Researcher: The target is haloacid dehalogenase from Corynebacterium.

Target sequence: MNRAFMQQSEVCRRTEAVLFDFNGTLSDDETILERSYAQALENAELAPLGPGEYAACLGKSEPEIARDILTPRHATDRYTEFLAAVGAAYAQLSWRAGCIDKQTVEFVRSLKGQGYPLGIVTGTLRQMIMPAVRDNGLEDHLDVIVTIEDVAHGKPAPDGYLQAAAVLGVEPGAVLAFEDSRAGVESARSAGMSVVGIGPNTGESSALVARFPDMRSAAASLMRVLRK

Starting nanobody, numbered sequentially along the chain: QVQLQESGGGLVQAGGSLRLSCATSTHISSFKAMAWFRQAPGKEREFVAVLYVRTGAADYANSVKNRFTISRDNAKNTVYLQMNSLKPEDTAVYYCAATSGLGVGPLPEYYDNWGQGTQVTVSS

Structure prediction before any mutation:
Amino acid sequence: MNRAFMQQSEVCRRTEAVLFDFNGTLSDDETILERSYAQALENAELAPLGPGEYAACLGKSEPEIARDILTPRHATDRYTEFLAAVGAAYAQLSWRAGCIDKQTVEFVRSLKGQGYPLGIVTGTLRQMIMPAVRDNGLEDHLDVIVTIEDVAHGKPAPDGYLQAAAVLGVEPGAVLAFEDSRAGVESARSAGMSVVGIGPNTGESSALVARFPDMRSAAASLMRVLRK
Amino acid sequence: QVQLQESGGGLVQAGGSLRLSCATSTHISSFKAMAWFRQAPGKEREFVAVLYVRTGAADYANSVKNRFTISRDNAKNTVYLQMNSLKPEDTAVYYCAATSGLGVGPLPEYYDNWGQGTQVTVSS
């Protein structure tokens, strides 16, 4: 039995709540987010994304990305309408693409059924994620959603994870967080939480209690050992 | 059906103190968060403080941090706002709010239960 499996088992036994990042974690939407910005630019009759332009924004919050995209186009006065258009495009495109697969929804539902308090902590706006959360049937299984508007400091600061733990009434050390990015891992770790990494972009494995290529794989592995 | 009733407002000189109360018609434990907001004439409703019911932890707006304290008495179904070192810019109608929804942060849209407000006036 390898060291990662042993760490995973100990963490699962002490876990009292579970928190999920959204983009890249619950929602496999890397290309869908880029397409959403591209569509919003086209609809606004602004210059399309240049080579590498969106890739240079990875890891930033959605408000930061929108400003970075609008600034060189001299269109920051259209920020609110642009972000609304991105959100609308995201909701439609992510639904059509099945960005939140059924196994991920079943995992969340199963954890709720076992009595785990559950939440989302995200660097994006509520208006962008709520249609996807609602339309995929996740809303009724969650106990708190913390979005970028709710905190003074976004990831990598621990503010969102600490707020979610306070709402759920659990000690941060008893929280298992799922994250796909270095900034998100740093955020949850700074809050005192154990972190499962999703995908290749979470940084060093020593910061994680486990790593999986996607949420489907994490669900398949963790369903049997996460028990309340 | 849930009723929130604020009390304790009034006129006070700058540097003074007041304690606001918010009595609820149901157990405080039925909510995830209870909060205070304020509104000065001609301005938007502004976040003041929130109490996360399960832990008793609190967050504050920067403008009131270290001067105001939110607290509760579960037996009386009452949330308090202790306001110290009051300034003329604290003059506003203060509203108590509560939510059981998924959002519990500083945005008024998260709160589905509101009191009618109590006036606080700070004279210089």

All structures and binding effects here are computed predictions, not measurements.

What does Y52H/L102R do to the binder?

Modeller: The binder's Tyr52, in CDR2, lies against the target's helical Gln163, Ala166 and Val167. Leu102, in CDR3, contacts target Leu142 through Ile145 and forms a backbone hydrogen bond with Ile145. The variant greatly underperforms the starting design in silico and is dropped. It has no reliable pose. Both mutations may weaken hydrophobic packing, but their effects cannot be separated here.

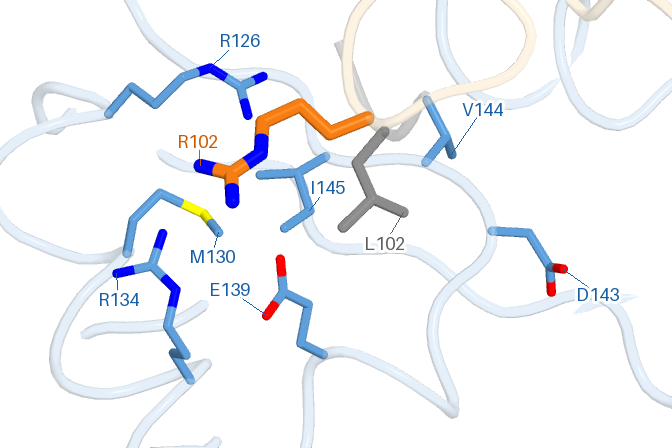
L102R overlaid on the earlier pose, with the old side chain gray, the new one orange and target residues, including Asp143, Val144 and Ile145, blue. These views use one predicted model apiece and draw its polar contacts as dashes; the text counts only contacts that most of the models share.

Researcher: What about R54K, in CDR2?

Modeller: Arg54 only grazes target Val167, Leu168 and Gly169. Predicted affinity is higher with lysine, so this becomes the running best. Lys54 settles against Gly169, although binder Tyr110 loses a hydrogen bond to target Arg126. The smaller cationic group may fit the end of the helix more easily.

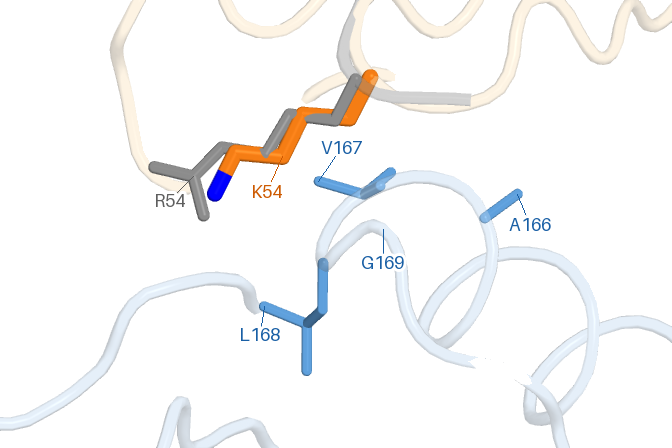
R54K beside target Val167, Leu168 and Gly169.

Researcher: And D59S/V104N on top of that?

Modeller: Asp59 in CDR2 brushes target Gln163, while Val104 in CDR3 rests on target Val167. The pair is expected to hurt badly and is not kept. No dependable binding geometry emerges. A polar amide could be costly against a hydrophobic valine, though neither mutation is tested alone.

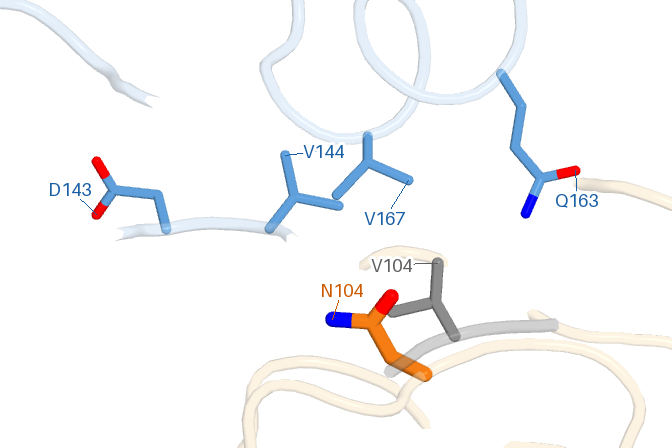
V104N with target Asp143, Val144, Gln163 and Val167.

Researcher: How does P106Y fare?

Modeller: Pro106 in CDR3 sits against target Asp150. This variant is far inferior by the score, so proline stays. Its placement is too uncertain to read contacts from. Proline restricts the backbone and may hold the loop in shape, or tyrosine may simply be too large.

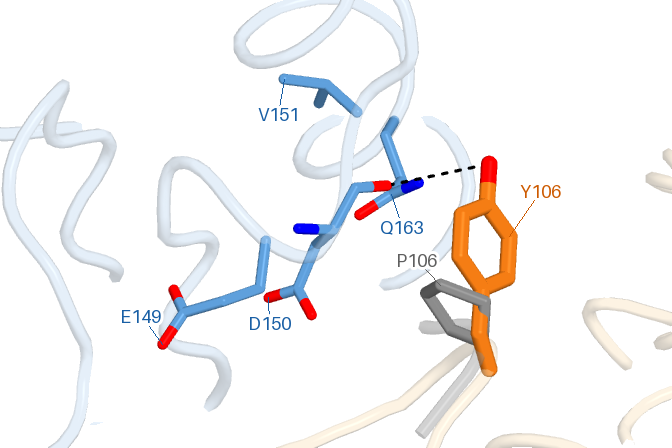
P106Y near target Glu149, Asp150 and Val151.

Researcher: What happens with T55S?

Modeller: Thr55 in CDR2 touches target Ala166 and Gly169 and hydrogen-bonds to the Ala166 backbone. The variant is expected to be a stronger binder and becomes the running best. Ser55 keeps its interactions with Ala166 but leaves Gly169, and binder Lys54 now meets target Leu168. Shedding a methyl group while keeping the hydroxyl perhaps lets the loop settle better.

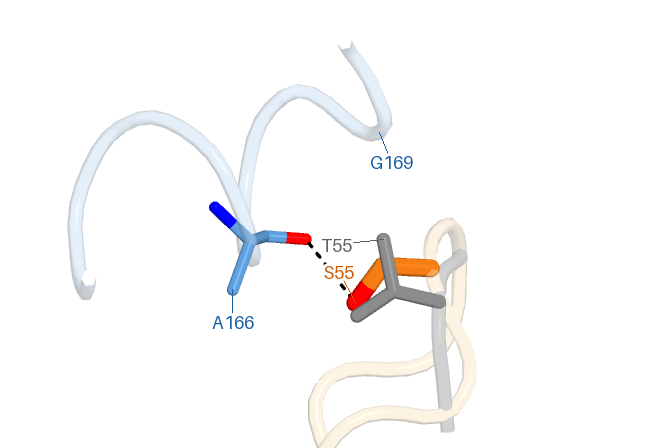
T55S beside target Ala166 and Gly169.

Researcher: With R54K/T55S in place, what does L102Y do?

Modeller: Leu102 lies along target Leu142 and Asp143 and the strand residues Val144 and Ile145. Predicted affinity is much lower with tyrosine. Tyr102 keeps the backbone bond to Ile145, reaches target Met130 and hydrogen-bonds to Glu139, but leaves Leu142 and Asp143. The ring probably fits poorly where leucine sits, and its new contacts do not compensate.

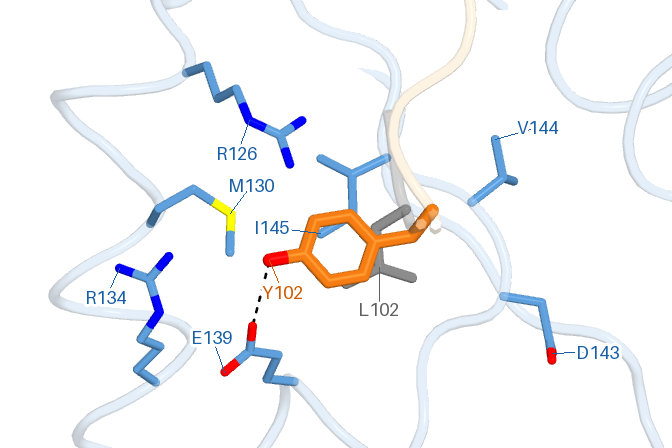
L102Y among target Met130, Glu139, Val144 and Ile145.

Researcher: And L102R by itself?

Modeller: It replaces the same leucine along target Leu142 through Ile145, and it underperforms the running best in silico. Arg102 retains the backbone bond, forms a salt bridge with target Asp140 and hydrogen-bonds to the backbones of Glu139 and Leu142, but loses Asp143 and Val144. The polar gains may not repay the lost packing and the cost of stripping water from a charge. Leucine stays.

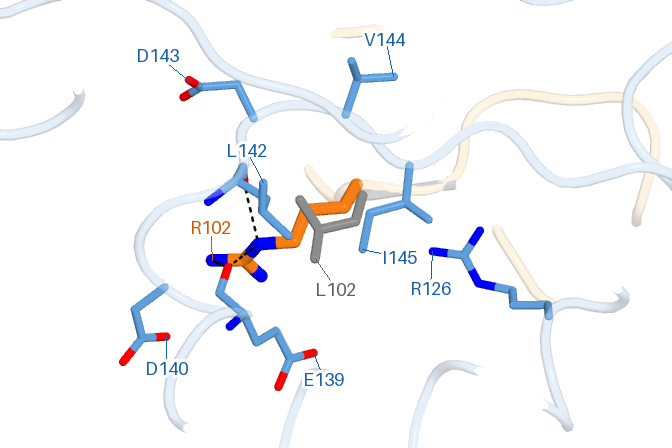
L102R with target Glu139, Asp140, Leu142 and Ile145.

Researcher: What about Y52T?

Modeller: Tyr52 spans Gln163, Ala166 and Val167 on the target helix. Threonine is expected to make a much weaker binder and is dropped. It reaches only Val167, although the backbone of binder Val104 gains a hydrogen bond to Gln163. A short side chain apparently cannot cover the helix as the ring does.

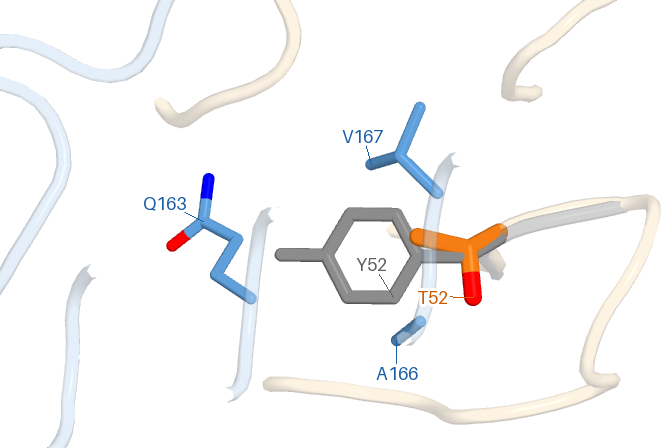
Y52T facing target Gln163, Ala166 and Val167.

Researcher: How does G105S compare?

Modeller: Gly105 in CDR3 makes only glancing contact with target Asp150 and Gln163. Serine is inferior by the score. Its contacts are just as faint, so they do not explain the result.

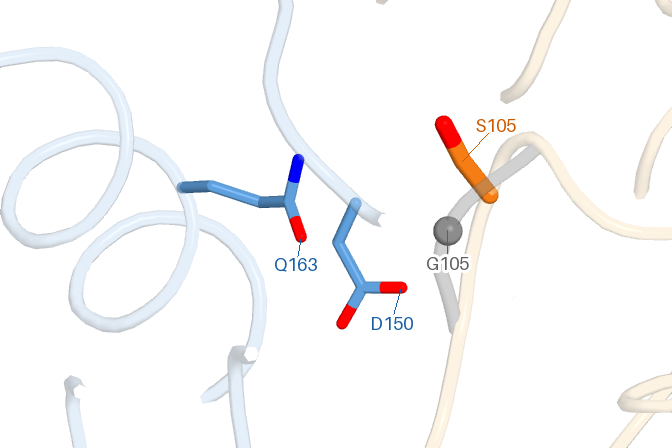
G105S near target Asp150 and Gln163.

Researcher: What does V104I do?

Modeller: Val104 leans on target Val167. The mutation is expected to hurt, so valine remains. Ile104 touches the same residue, leaving no clear explanation, though its extra carbon might crowd a snug site.

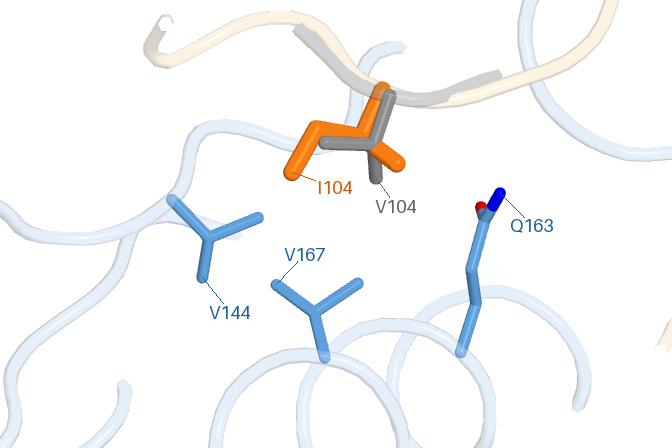
V104I with target Val144, Gln163 and Val167.

Researcher: And G105Q?

Modeller: Gly105, still in place, skims target Asp150 and Gln163. With glutamine, predicted affinity is lower, even though the new side chain rests against Gln163. Since serine also loses ground, the loop may need glycine's small size or backbone freedom. Glycine is retained.

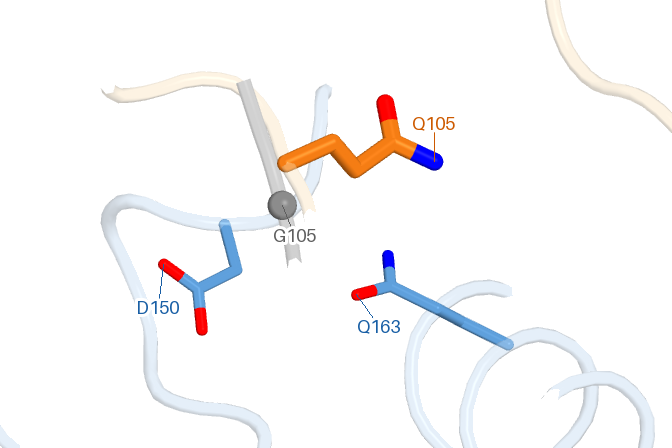
G105Q near target Asp150 and Gln163.

Researcher: What comes of K54F?

Modeller: Lys54 contacts target Leu168 at the end of the helix. The variant underperforms in silico, so lysine stays. Phe54 also contacts Leu168, which leaves the cause unclear. Lysine's advantage over both arginine and phenylalanine may reflect a preference for a slim, flexible side chain.

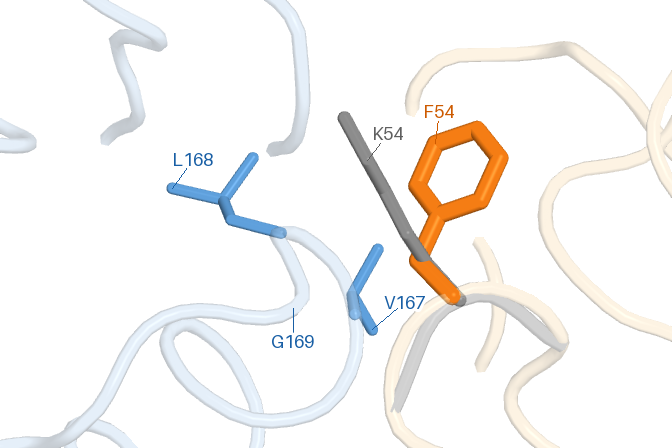
K54F beside target Val167, Leu168 and Gly169.

Researcher: How about L107Y?

Modeller: Leu107 in CDR3 touches target Glu149. Predicted affinity is essentially unchanged, and the running best keeps leucine. Tyr107 holds that contact and adds a hydrogen bond to the Glu149 backbone, which may merely replace bonds to water.

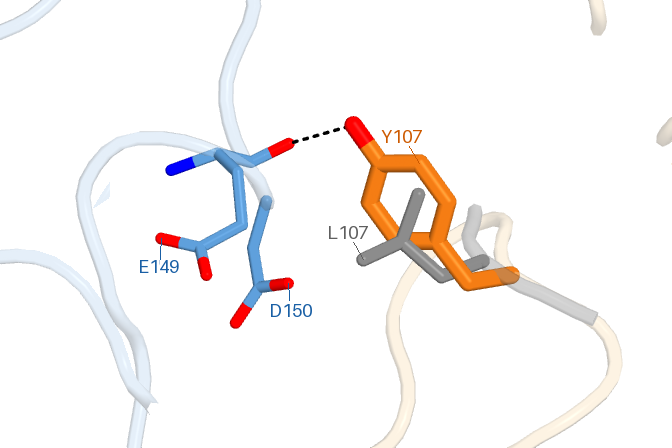
L107Y next to target Glu149 and Asp150.

Researcher: What is the effect of Y110F?

Modeller: Tyr110 in CDR3 lies against target Arg126 and Asp150 and hydrogen-bonds to Asp150. Phenylalanine is far inferior by the score and is not carried forward. Its ring keeps both contacts, but the hydrogen bond disappears. Since the side chains differ only by a hydroxyl, that bond is probably important.

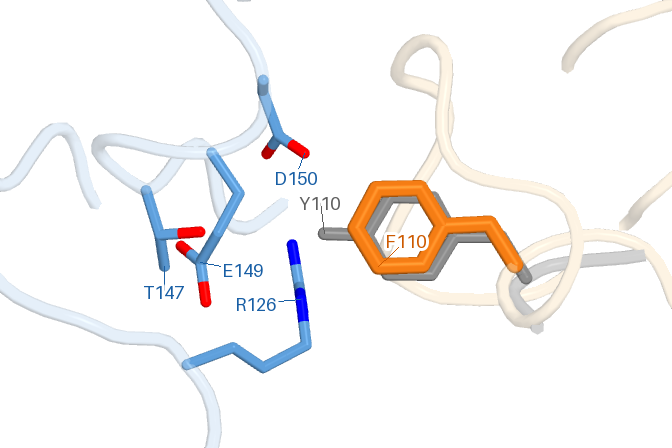
Y110F with target Arg126, Thr147 and Asp150.

Researcher: And A57I/G103F?

Modeller: Ala57 in CDR2 scarcely reaches target Ala166, and Gly103 in CDR3 only brushes target Arg126 and Ile145. The variant outperforms the running best in silico and replaces it. Ile57 now presses on Ala166, while Phe103 covers target Arg126, Met130, Ile145 and Thr147. Binder Glu109 gains a salt bridge with Arg126, and the backbone of binder Val104 hydrogen-bonds to target Gln163. Filling unused space with hydrophobic side chains is a plausible reason, but neither mutation can take the credit alone.

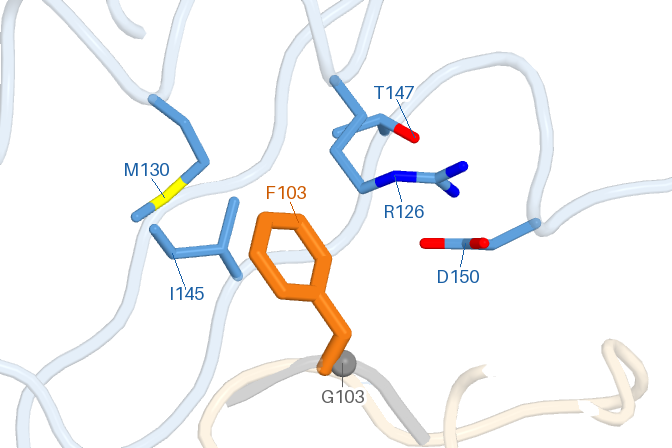
G103F among target Arg126, Met130, Ile145 and Thr147.

Researcher: What does K32N do on that background?

Modeller: Lys32 in CDR1 hydrogen-bonds to the backbone of target Asp143 and lies against Val167. The variant is expected to be a far weaker binder and is dropped. Asn32 hardly meets either residue, probably because it lacks lysine's reach.

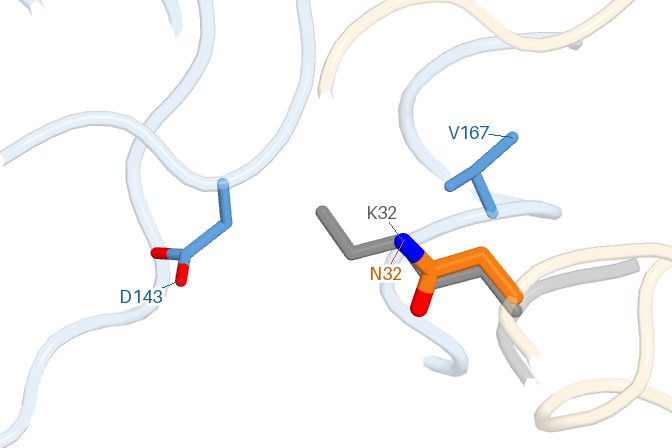
K32N near target Asp143 and Val167.

Researcher: Which design is best overall?

Modeller: The one carrying R54K/T55S/A57I/G103F. Its predicted affinity is far higher than the starting design's, and its interface is confidently modelled.

Final sequence: QVQLQESGGGLVQAGGSLRLSCATSTHISSFKAMAWFRQAPGKEREFVAVLYVKSGIADYANSVKNRFTISRDNAKNTVYLQMNSLKPEDTAVYYCAATSGLFVGPLPEYYDNWGQGTQVTVSS

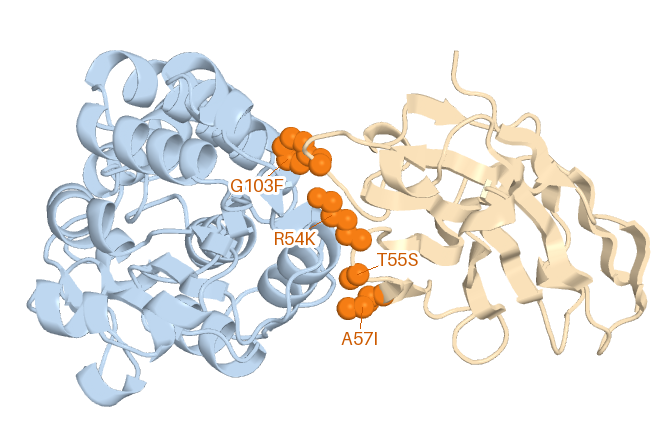
The final complex, with the target pale blue, the binder pale orange and the side chains that differ from the start as orange spheres.

Researcher: What does this target want from a binder?

Modeller: The predictions favor closely fitted packing on the target's Val144–Ile145 strand and the helix bearing Ala166 and Val167. At the strand, they favor leucine at binder position 102, with its backbone bonded to Ile145. At the helix, they favor the binder's broad Tyr52 ring and compact Val104, flanked by a flexible Lys54 and the small hydroxyl side chain of Ser55. Hydrophobic Ile57 and Phe103, favored as a pair, extend the coverage of both surfaces.

The favored polar anchors are the binder's long Lys32, reaching the target's Asp143 backbone, and the Tyr110 hydroxyl, bonded to target Asp150. In the final model, binder Tyr110 and Glu109 both engage target Arg126 as well. The binder's Gly105 and Pro106 are best kept, possibly for loop shape, while position 107 accepts leucine or tyrosine.

The predictions argue against shortening binder residues 32 or 52, removing the hydroxyl at 110, putting tyrosine or arginine at 102, placing phenylalanine at 54, or enlarging residues 104 through 106. An added hydrogen bond or salt bridge is no assurance of higher predicted affinity, especially when it comes at the expense of existing packing.